# A two-helix minibinder against a Xanthomonas Abi family protein

The target, from a Xanthomonas Abi family protein: MTKTTFSKTAATPEQLLAKLRHAGLECSPAYEPTALAYLTCVGGYRLKGYWFHLIDPTSKKFPPGIRFEDIAARYEFDRNLRALTISAIDRLEVAIRTVMANYLSLKHSPTGF

The starting binder, 80 residues long: MTEEQKEALKAFLKAIEEEMYEVPEEIEKLKENLRERFSTNSSAAQRMLSDQESYADRALEAVQDYFHKKIEILNEIIES

A model of the two together, with the target as the first chain:
């Protein structure tokens, strides 16, 4: 199956990292394998949501001192926060269904539950 | 419903509400991890960190408000 593309030529993770570095994003050699893993496994398109507002639209550069690690940390934080809140809401939704089912059963059969 | 049945349902709802008290602690752990990972030498990174913590605070408030509204409605139905 041909995957949906959002550009004529998809950048490789290495090409994208080079573009980000050119724009001023810091990525040390020590962190580079991890950064490439994020670009490969999460994807540049998805990660872009965590950096594009940082780039000055005129200069096309990141503010000084922004590291790839900061972007990755922001992504991971958001992912974990969503998982936590979804889990909490799910527990409440189950409880609501249980209470409503019991209430309706008790209301229609006061002694039968 | 009998008064005993109403009290049992209210106790169940209270137990569910009390489980939500763990969520603020879990969020604080996430914030601590985030602080440890962010650059301290960049004002832009520190601004990002502040924004992310504020976002988490608003998310917690939204979840807590949702829970409290639902629990309040269920208690009113039980008492009706």
């Amino acid at each position: 199956m041909t995957k949906t593309t959002f550009s004529k030529t998809a950048a490789t993770p290495e090409q994208l990292l080079a573009k980000l570095r050119h724009a001023g994003l810091e990525c040390s050699p020590a962190y580079e394998p991890t950064a490439l893993a994020y670009l490969t496994c999460v994807g540049g398109y998805r990660l872009k949501g965590y950096w594009f507002h940082l780039i000055d639209p005129t200069s096309k550069k990141f503010p000084p001192g922004i590291r790839f690690e900061d972007i990755a940390a922001r992504y991971e934080f958001d992912r974990n926060l969503r998982a936590l809140t979804i889990s909490a809401i799910d527990r409440l939704e189950v409880a609501i269904r249980t209470v409503m089912a019991n209430y309706l059963s008790l209301k229609h059969s006061p002694t039968g539950f | 419903m009998t008064e005993e049945q109403k009290e049992a349902l209210k106790a169940f709802l209270k137990a569910i509400e009390e489980e939500m008290y763990e969520v603020p602690e879990e969020i604080e752990k996430l914030k601590e991890n985030l602080r440890e990972r962010f650059s301290t030498n960049s004002s832009a990174a520190q601004r990002m960190l502040s924004d992310q913590e504020s976002y988490a605070d608003r998310a917690l408030e939204a979840v807590q408000d949702y829970f409290h509204k639902k629990i309040e409605i269920l208690n009113e139905i039980i008492e009706s």

The site is mostly helical. A hydrophobic strip runs from the target's Phe77, Leu81 and Leu84 through Ala88, Leu92, Ile96 and Val99 to Tyr103, bordered by charged residues such as Asp70, Arg74 and Arg91. The binder lays two helices along this strip, and the loop joining them meets a target loop spanning Pro63 to Arg67.

All structures and effects on binding here are computed, not measured. Each design makes its swaps in the best binder so far, the parent.

## Valine in place of Ala45, threonine in place of Tyr55

Both positions are on the binder's second helix, where Ala45 grazes the target's Ile66 and Asp70, and Tyr55 rests on its Leu81. Predicted affinity stands level with the parent's, so the parent stays. Valine remains peripheral, and threonine only brushes Leu81. The aromatic ring seems dispensable, though small packing gains elsewhere could mask a cost.

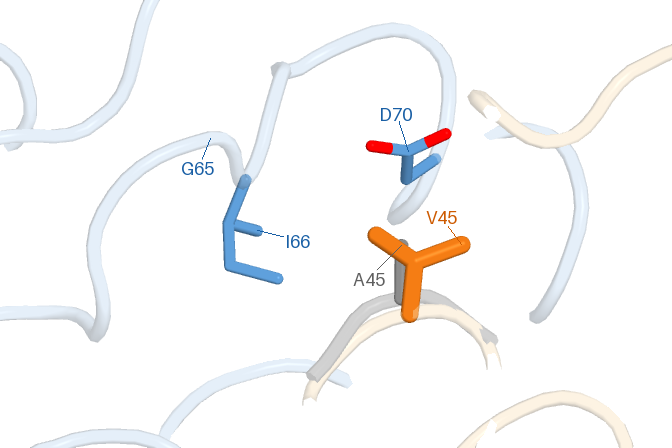
Valine in place of Ala45 near target Gly65, Ile66 and Asp70, with the old side chain gray, the new one orange and target residues blue. Only one of the repeated predictions is pictured each time, with dashes for its possible hydrogen bonds; the text goes by what most predictions agree on, which may be fewer bonds.

## Lysine in place of Met20, tyrosine in place of Phe67

Met20, on the first helix, touches the target's Ala88, while Phe67, on the second, covers Ala88 and Leu92. The variant matches the parent in modelled affinity and is set aside. Lysine finds no lasting partner, whereas tyrosine keeps Leu92 and hydrogen-bonds to the Ala88 backbone. A loss and a gain may cancel, or neither may matter much.

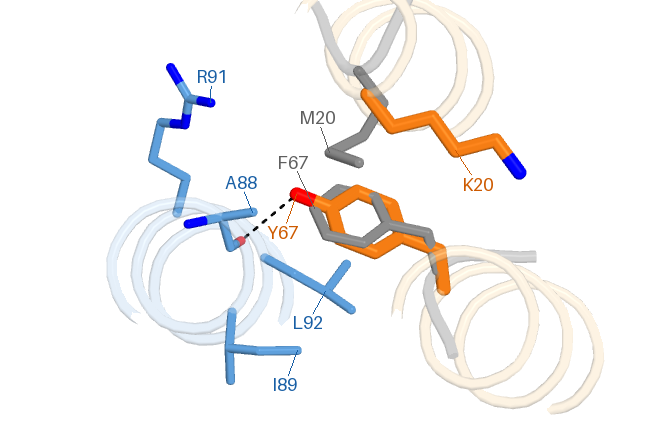
Tyrosine in place of Phe67 and lysine in place of Met20, with target Ala88, Ile89, Arg91 and Leu92.

## Histidine in place of Leu30, glutamate in place of Ser39

Leu30, on the first helix, lies against the target's Phe77, Asn80 and Leu81. Ser39, in the loop, hydrogen-bonds through its backbone to target Asp70. This design is predicted to bind far less tightly than the parent and is dropped. Histidine gives up Leu81 but bonds to Asn80, and glutamate loses contact altogether. Repulsion from Asp70 may unsettle the loop, although the two effects cannot be separated.

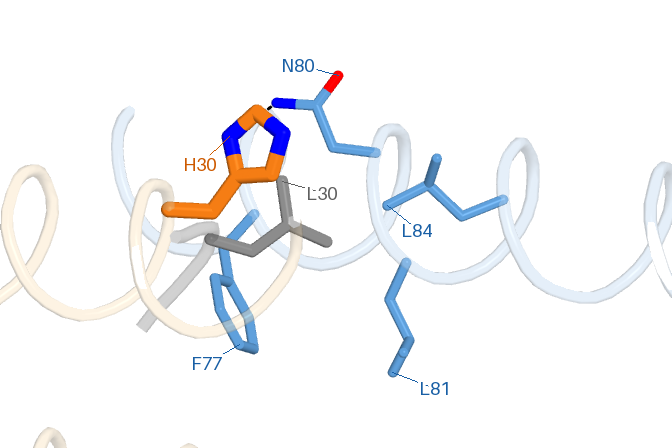
Histidine in place of Leu30, with target Phe77, Asn80, Leu81 and Leu84.

## Asparagine in place of Ser39

Here the serine that bonds to target Asp70 changes alone. Computed affinity is about the parent's, and serine stays. Asparagine preserves that backbone bond, adds another to the target's Gly65 backbone and leans on its Arg67. The additions bring no evident benefit, perhaps because exposed polar groups are already well satisfied by water.

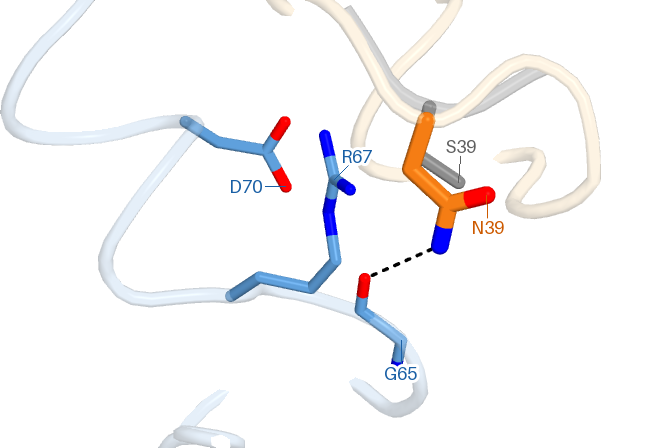
Asparagine in place of Ser39, with target Gly65, Arg67 and Asp70.

## Aspartate in place of Glu19, glutamine in place of Leu30

On the first helix, Glu19 forms a salt bridge with target Arg91, and Leu30 meets target Phe77, Asn80 and Leu81. Predicted affinity falls relative to the parent, which is retained. Aspartate keeps the bridge, and glutamine trades Leu81 for a hydrogen bond to Asn80. The binder's Leu13 and Ile27 also lose contacts, suggesting a shifted helix, but either swap could be responsible.

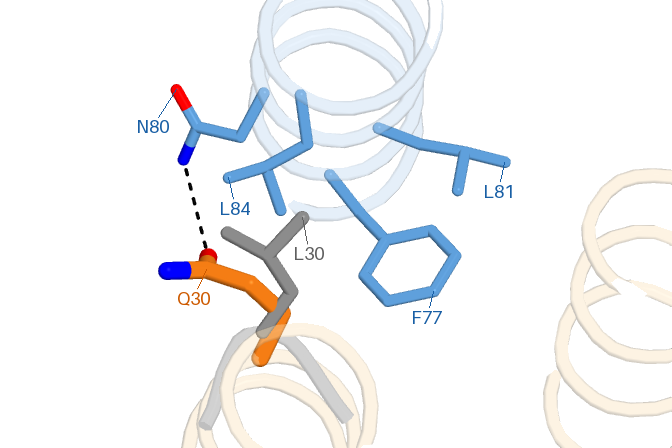
Glutamine in place of Leu30, with target Phe77, Asn80, Leu81 and Leu84.

## Glycine in place of Ser39

This swap removes the side chain from the loop residue facing target Asp70. By prediction, the variant may well bind as tightly as the parent, and it is not adopted. The bond to Asp70 survives, so the position seems to work mainly through its backbone.

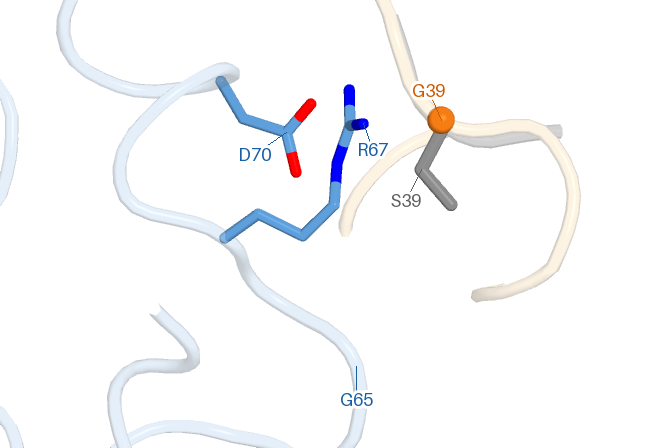
Glycine in place of Ser39, with target Gly65, Arg67 and Asp70.

## Methionine in place of Leu13, tyrosine in place of Gln52

Leu13, on the first helix, touches target Val99. Gln52, on the second, lies against target Arg74 and Phe77 and hydrogen-bonds to the arginine. Modelled affinity stands below the parent's, so neither swap is kept. Both replacements retain these contacts, and only the binder's Lys70 slips off target Leu92. The contacts offer little explanation for the decline.

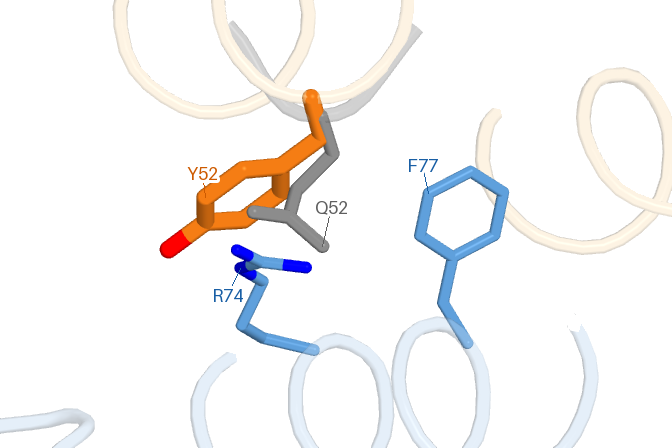
Tyrosine in place of Gln52, with target Arg74 and Phe77.

## Aspartate in place of Ser42, leucine in place of Ile78

Ser42, in the loop, hydrogen-bonds to the target's Pro64 backbone and touches its Gly65. Ile78, near the binder's C-terminus, has no regular partner. Expected affinity decreases, and the parent stays. Leucine is no more engaged than isoleucine, while aspartate loses the bond and moves against target Pro63. Aspartate is the likelier cause, since a carboxylate cannot donate a hydrogen bond to a backbone carbonyl as serine can.

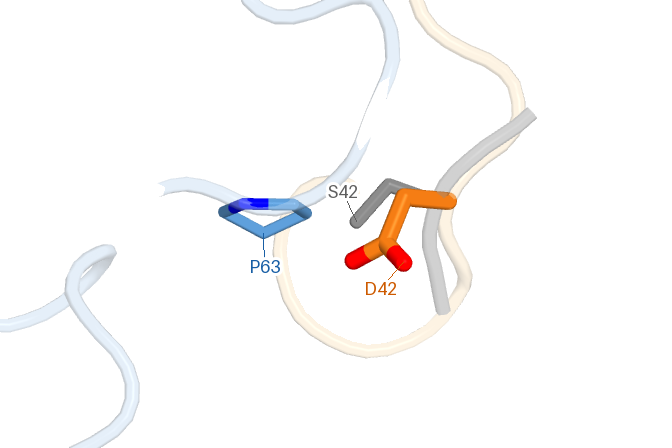
Aspartate in place of Ser42 beside target Pro63, with the old binder laid onto the new pose.

## Glutamine in place of Ala59

Ala59, on the second helix, only just reaches target Leu81. The variant is predicted to bind about as tightly as the parent and is left behind. Glutamine makes fuller contact with Leu81, but the binder's Ile27 loses target Leu84, so the exchange may be roughly even.

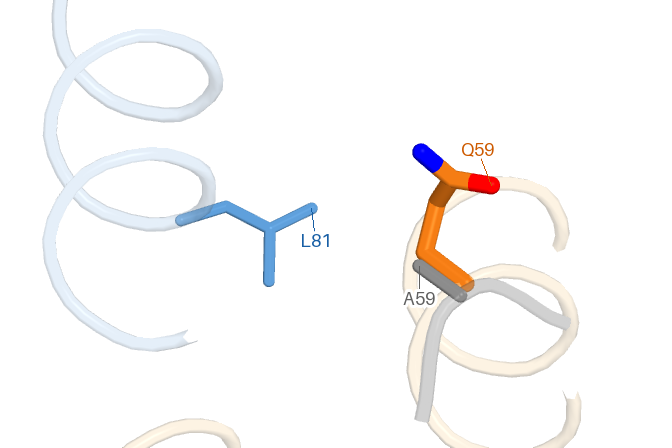
Glutamine in place of Ala59, with target Leu81.

## Arginine in place of Phe38, lysine in place of Tyr66

Phe38, in the loop, rests on target Asp70 and Ala73. Tyr66, on the second helix, covers target Leu92 and hydrogen-bonds to Glu93. Computed affinity stands below the parent's, and both aromatics stay. The new side chains merely skim the target, neither forming a salt bridge with the nearby acid, and binder Gln52 loses its bond to target Arg74. Flexible cations probably replace ring packing poorly at one or both positions.

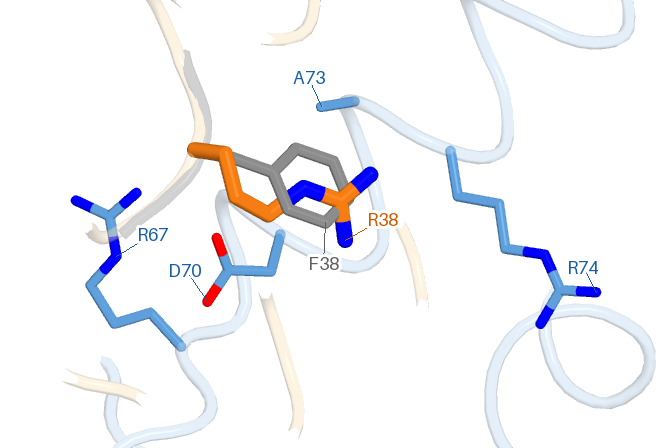
Arginine in place of Phe38, with target Arg67, Asp70, Ala73 and Arg74.

## Serine in place of Ala44

Ala44, early in the second helix, sits against target Pro63 and Ile66. The variant matches the parent in predicted affinity, and alanine remains. Serine keeps both contacts, and its hydroxyl gains no hydrogen bond to the target, which probably leaves little to distinguish them.

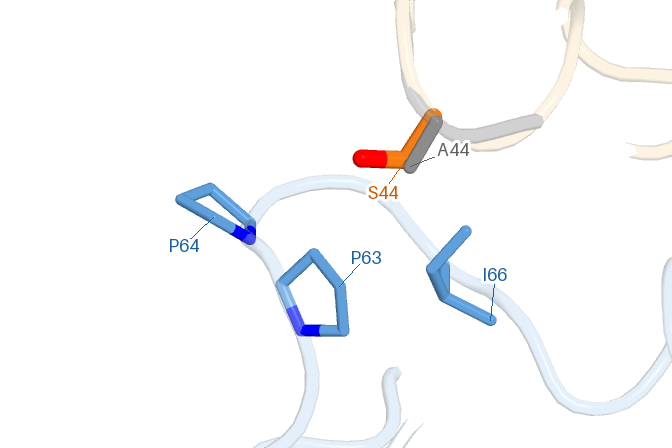
Serine in place of Ala44, with target Pro63, Pro64 and Ile66.

## Serine in place of Leu30, leucine in place of Ser42

Leu30 contacts target Phe77, Asn80 and Leu81, while Ser42 holds the target's Pro64 backbone. This design is expected to bind much more weakly than the parent and is discarded. The new serine touches Phe77 and bonds to Asn80 but loses Leu81. The new leucine meets target Pro63 and Pro64 with no hydrogen bond. Both replacements of Ser42 thus forfeit that bond and accompany a decline, which is suggestive, though neither is tested alone.

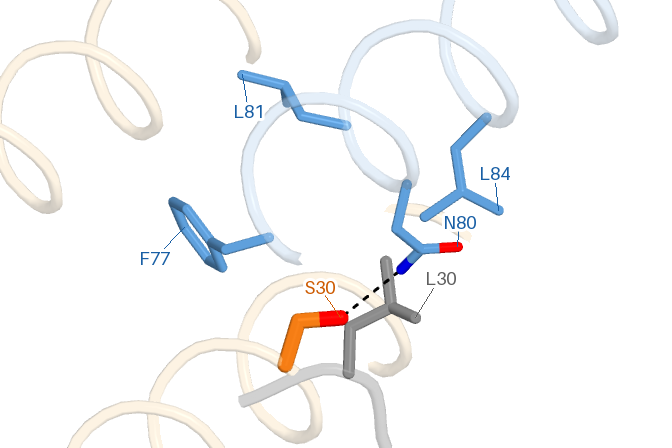
Serine in place of Leu30, with target Phe77, Asn80, Leu81 and Leu84.

## Tryptophan in place of Ala15, leucine in place of Glu26

On the first helix, Ala15 makes no consistent contact, and Glu26 lies on target Leu84. Predicted affinity stands above the parent's, and this design becomes the new parent. Tryptophan reaches target Ala95, while leucine gives Leu84 a fully nonpolar neighbour. Better burial of the hydrophobic strip is a plausible reason, but the credit belongs to the pair, and several other contacts rearrange too.

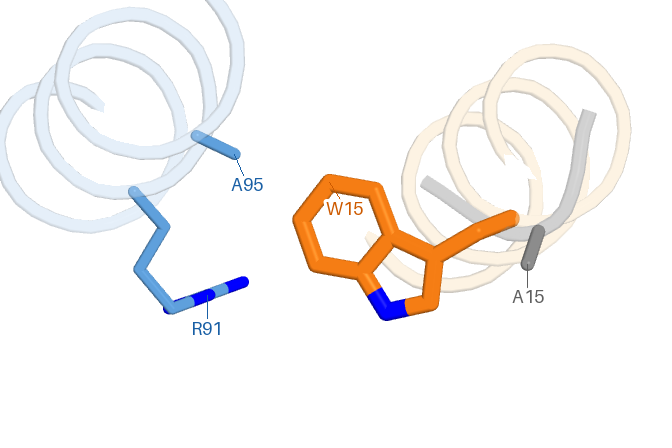
Tryptophan in place of Ala15, with target Arg91 and Ala95.

## Aspartate in place of Gln52

Gln52 still lies against target Arg74 and Phe77, with a neutral hydrogen bond to the arginine. Modelled affinity increases relative to the parent, and the swap is carried forward. Aspartate keeps both neighbours and forms a salt bridge with Arg74. With no other contact changing, charge pairing is the likely explanation.

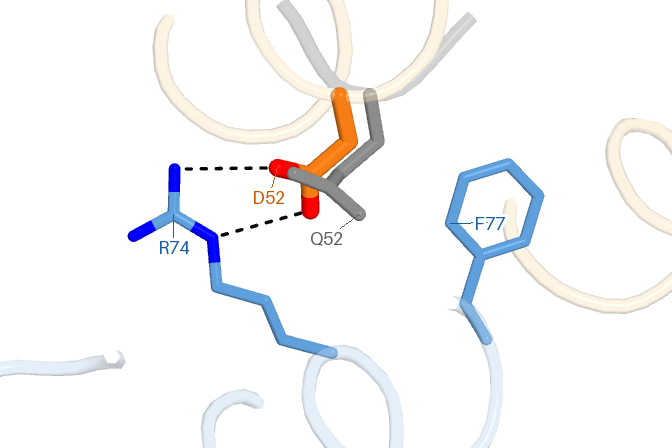
Aspartate in place of Gln52, with target Arg74 and Phe77.

## Tyrosine in place of Ala44

A large ring replaces the methyl group beside target Pro63 and Ile66. The prediction is that this variant may well bind as tightly as the parent, which stays. Tyrosine keeps Pro63 and exchanges Ile66 for Pro64. This edge of the site appears to accommodate bulk without rewarding it.

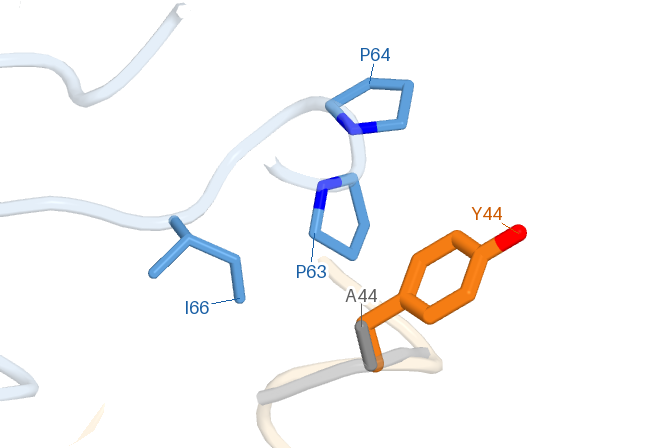
Tyrosine in place of Ala44, with target Pro63, Pro64 and Ile66.

## Alanine in place of Val23, isoleucine in place of Met48

Val23, on the first helix, lightly touches target Leu84 and Ala88. Met48, on the second, reaches target Leu54 and Arg74. Computed affinity stands below the parent's, and the design is dropped. Alanine loses touch with the target, isoleucine keeps both partners, and the binder's Phe12, Trp15 and Ala44 each shed a contact. Lost volume at 23 or a stiffer, branched side chain at 48 could disturb the fit.

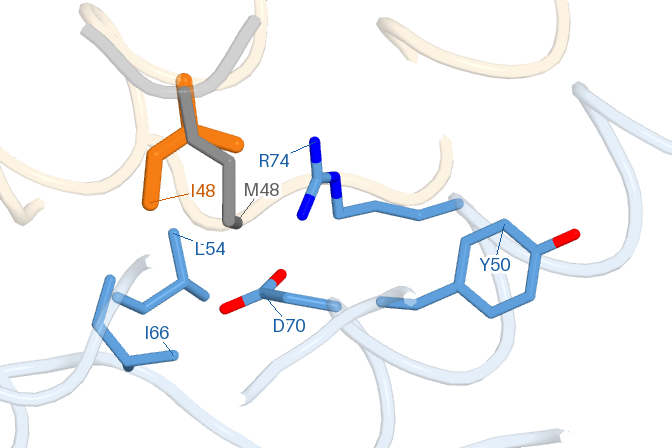
Isoleucine in place of Met48, with target Tyr50, Leu54, Ile66, Asp70 and Arg74.

## Leucine in place of Phe12, tyrosine in place of Phe67

Phe12, on the first helix, now covers target Ala95, Ile96 and Val99, and Phe67 covers target Ala88 and Leu92. Predicted affinity rises, making this the new parent. All these contacts persist, and tyrosine again bonds to the Ala88 backbone, although binder Trp15 leaves Ala95. The added bond or a better-fitting leucine may explain the gain. Tyrosine brought no net change when paired with Lys20, so it cannot be credited alone.

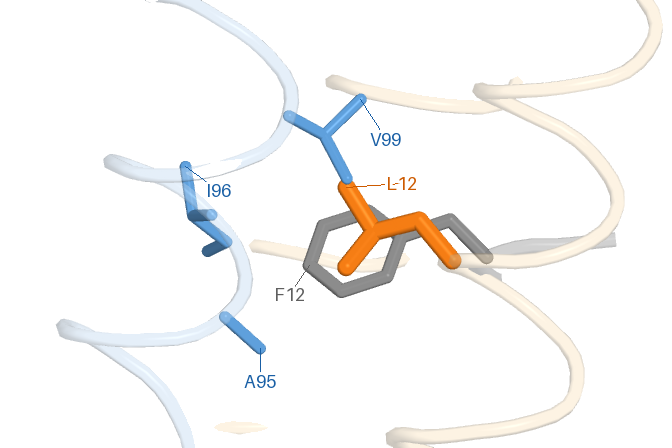
Leucine in place of Phe12, with target Ala95, Ile96 and Val99.

## Glutamate in place of Leu30

Leu30, still against target Phe77, Asn80 and Leu81, now changes by itself. The variant is predicted to bind about as tightly as the parent, and leucine stays. Glutamate loses Leu81 and bonds to Asn80, as the other polar replacements did. That trade is therefore tolerable in this parent, and the earlier declines may owe much to the accompanying swaps.

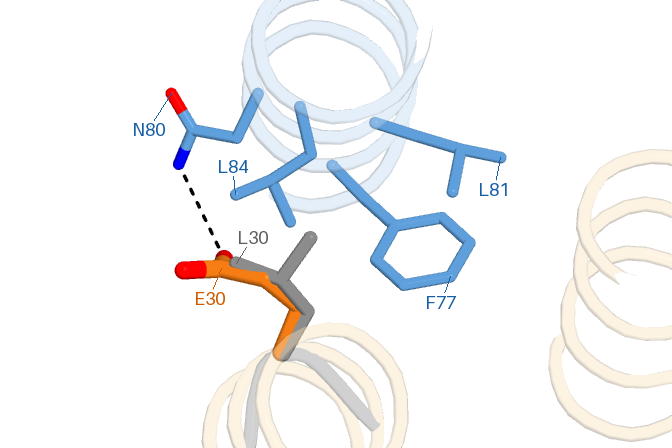
Glutamate in place of Leu30, with target Phe77, Asn80, Leu81 and Leu84.

## The resulting binder

The best design overall carries Leu12, Trp15, Leu26, Asp52 and Tyr67: MTEEQKEALKALLKWIEEEMYEVPELIEKLKENLRERFSTNSSAAQRMLSDDESYADRALEAVQDYYHKKIEILNEIIES

Its modelled interface is confident, and its predicted affinity is far above the starting binder's.

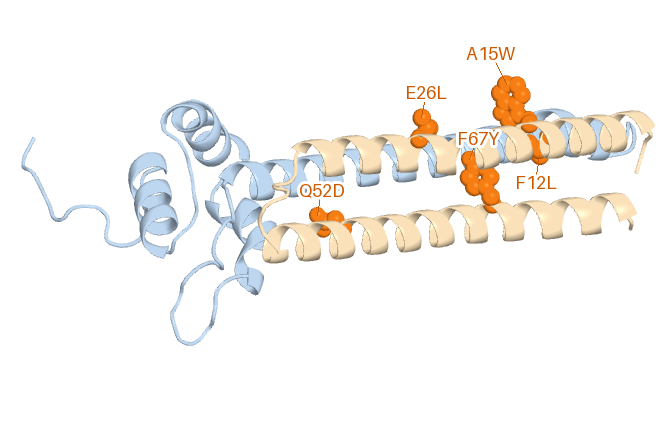
The whole final complex, with the target pale blue, the binder pale orange and side chains that differ from the start as orange spheres.

## What this target wants from a binder

The predictions favor nonpolar cover along the target's hydrophobic strip. Binder Leu12 meets target Ala95, Ile96 and Val99, binder Leu26 and Ile27 meet Leu84, and binder Leu30 and Leu34 meet Phe77. Tyrosines at binder positions 66 and 67 cover target Leu92 while bonding to Glu93 and the Ala88 backbone. Trp15 is part of a favorable pair of swaps but has no steady final contact, so its role is uncertain.

Among polar contacts, the clearest preference is aspartate at binder position 52, opposite target Arg74. Binder Glu19 pairs with target Arg91 as well. In the loop, the predictions favor keeping Ser42 bonded to the target's Pro64 backbone, and a small or neutral residue at 39 whose backbone can reach target Asp70. Binder positions 44 and 59 appear permissive, and 30 can accept glutamate.

The changes to avoid all come from paired swaps, so the warnings are provisional: glutamate at 39, aspartate or leucine at 42, cations replacing the aromatics at 38 and 66, tyrosine at 52 with methionine at 13, aspartate at 19 with glutamine at 30, and alanine at 23 with isoleucine at 48.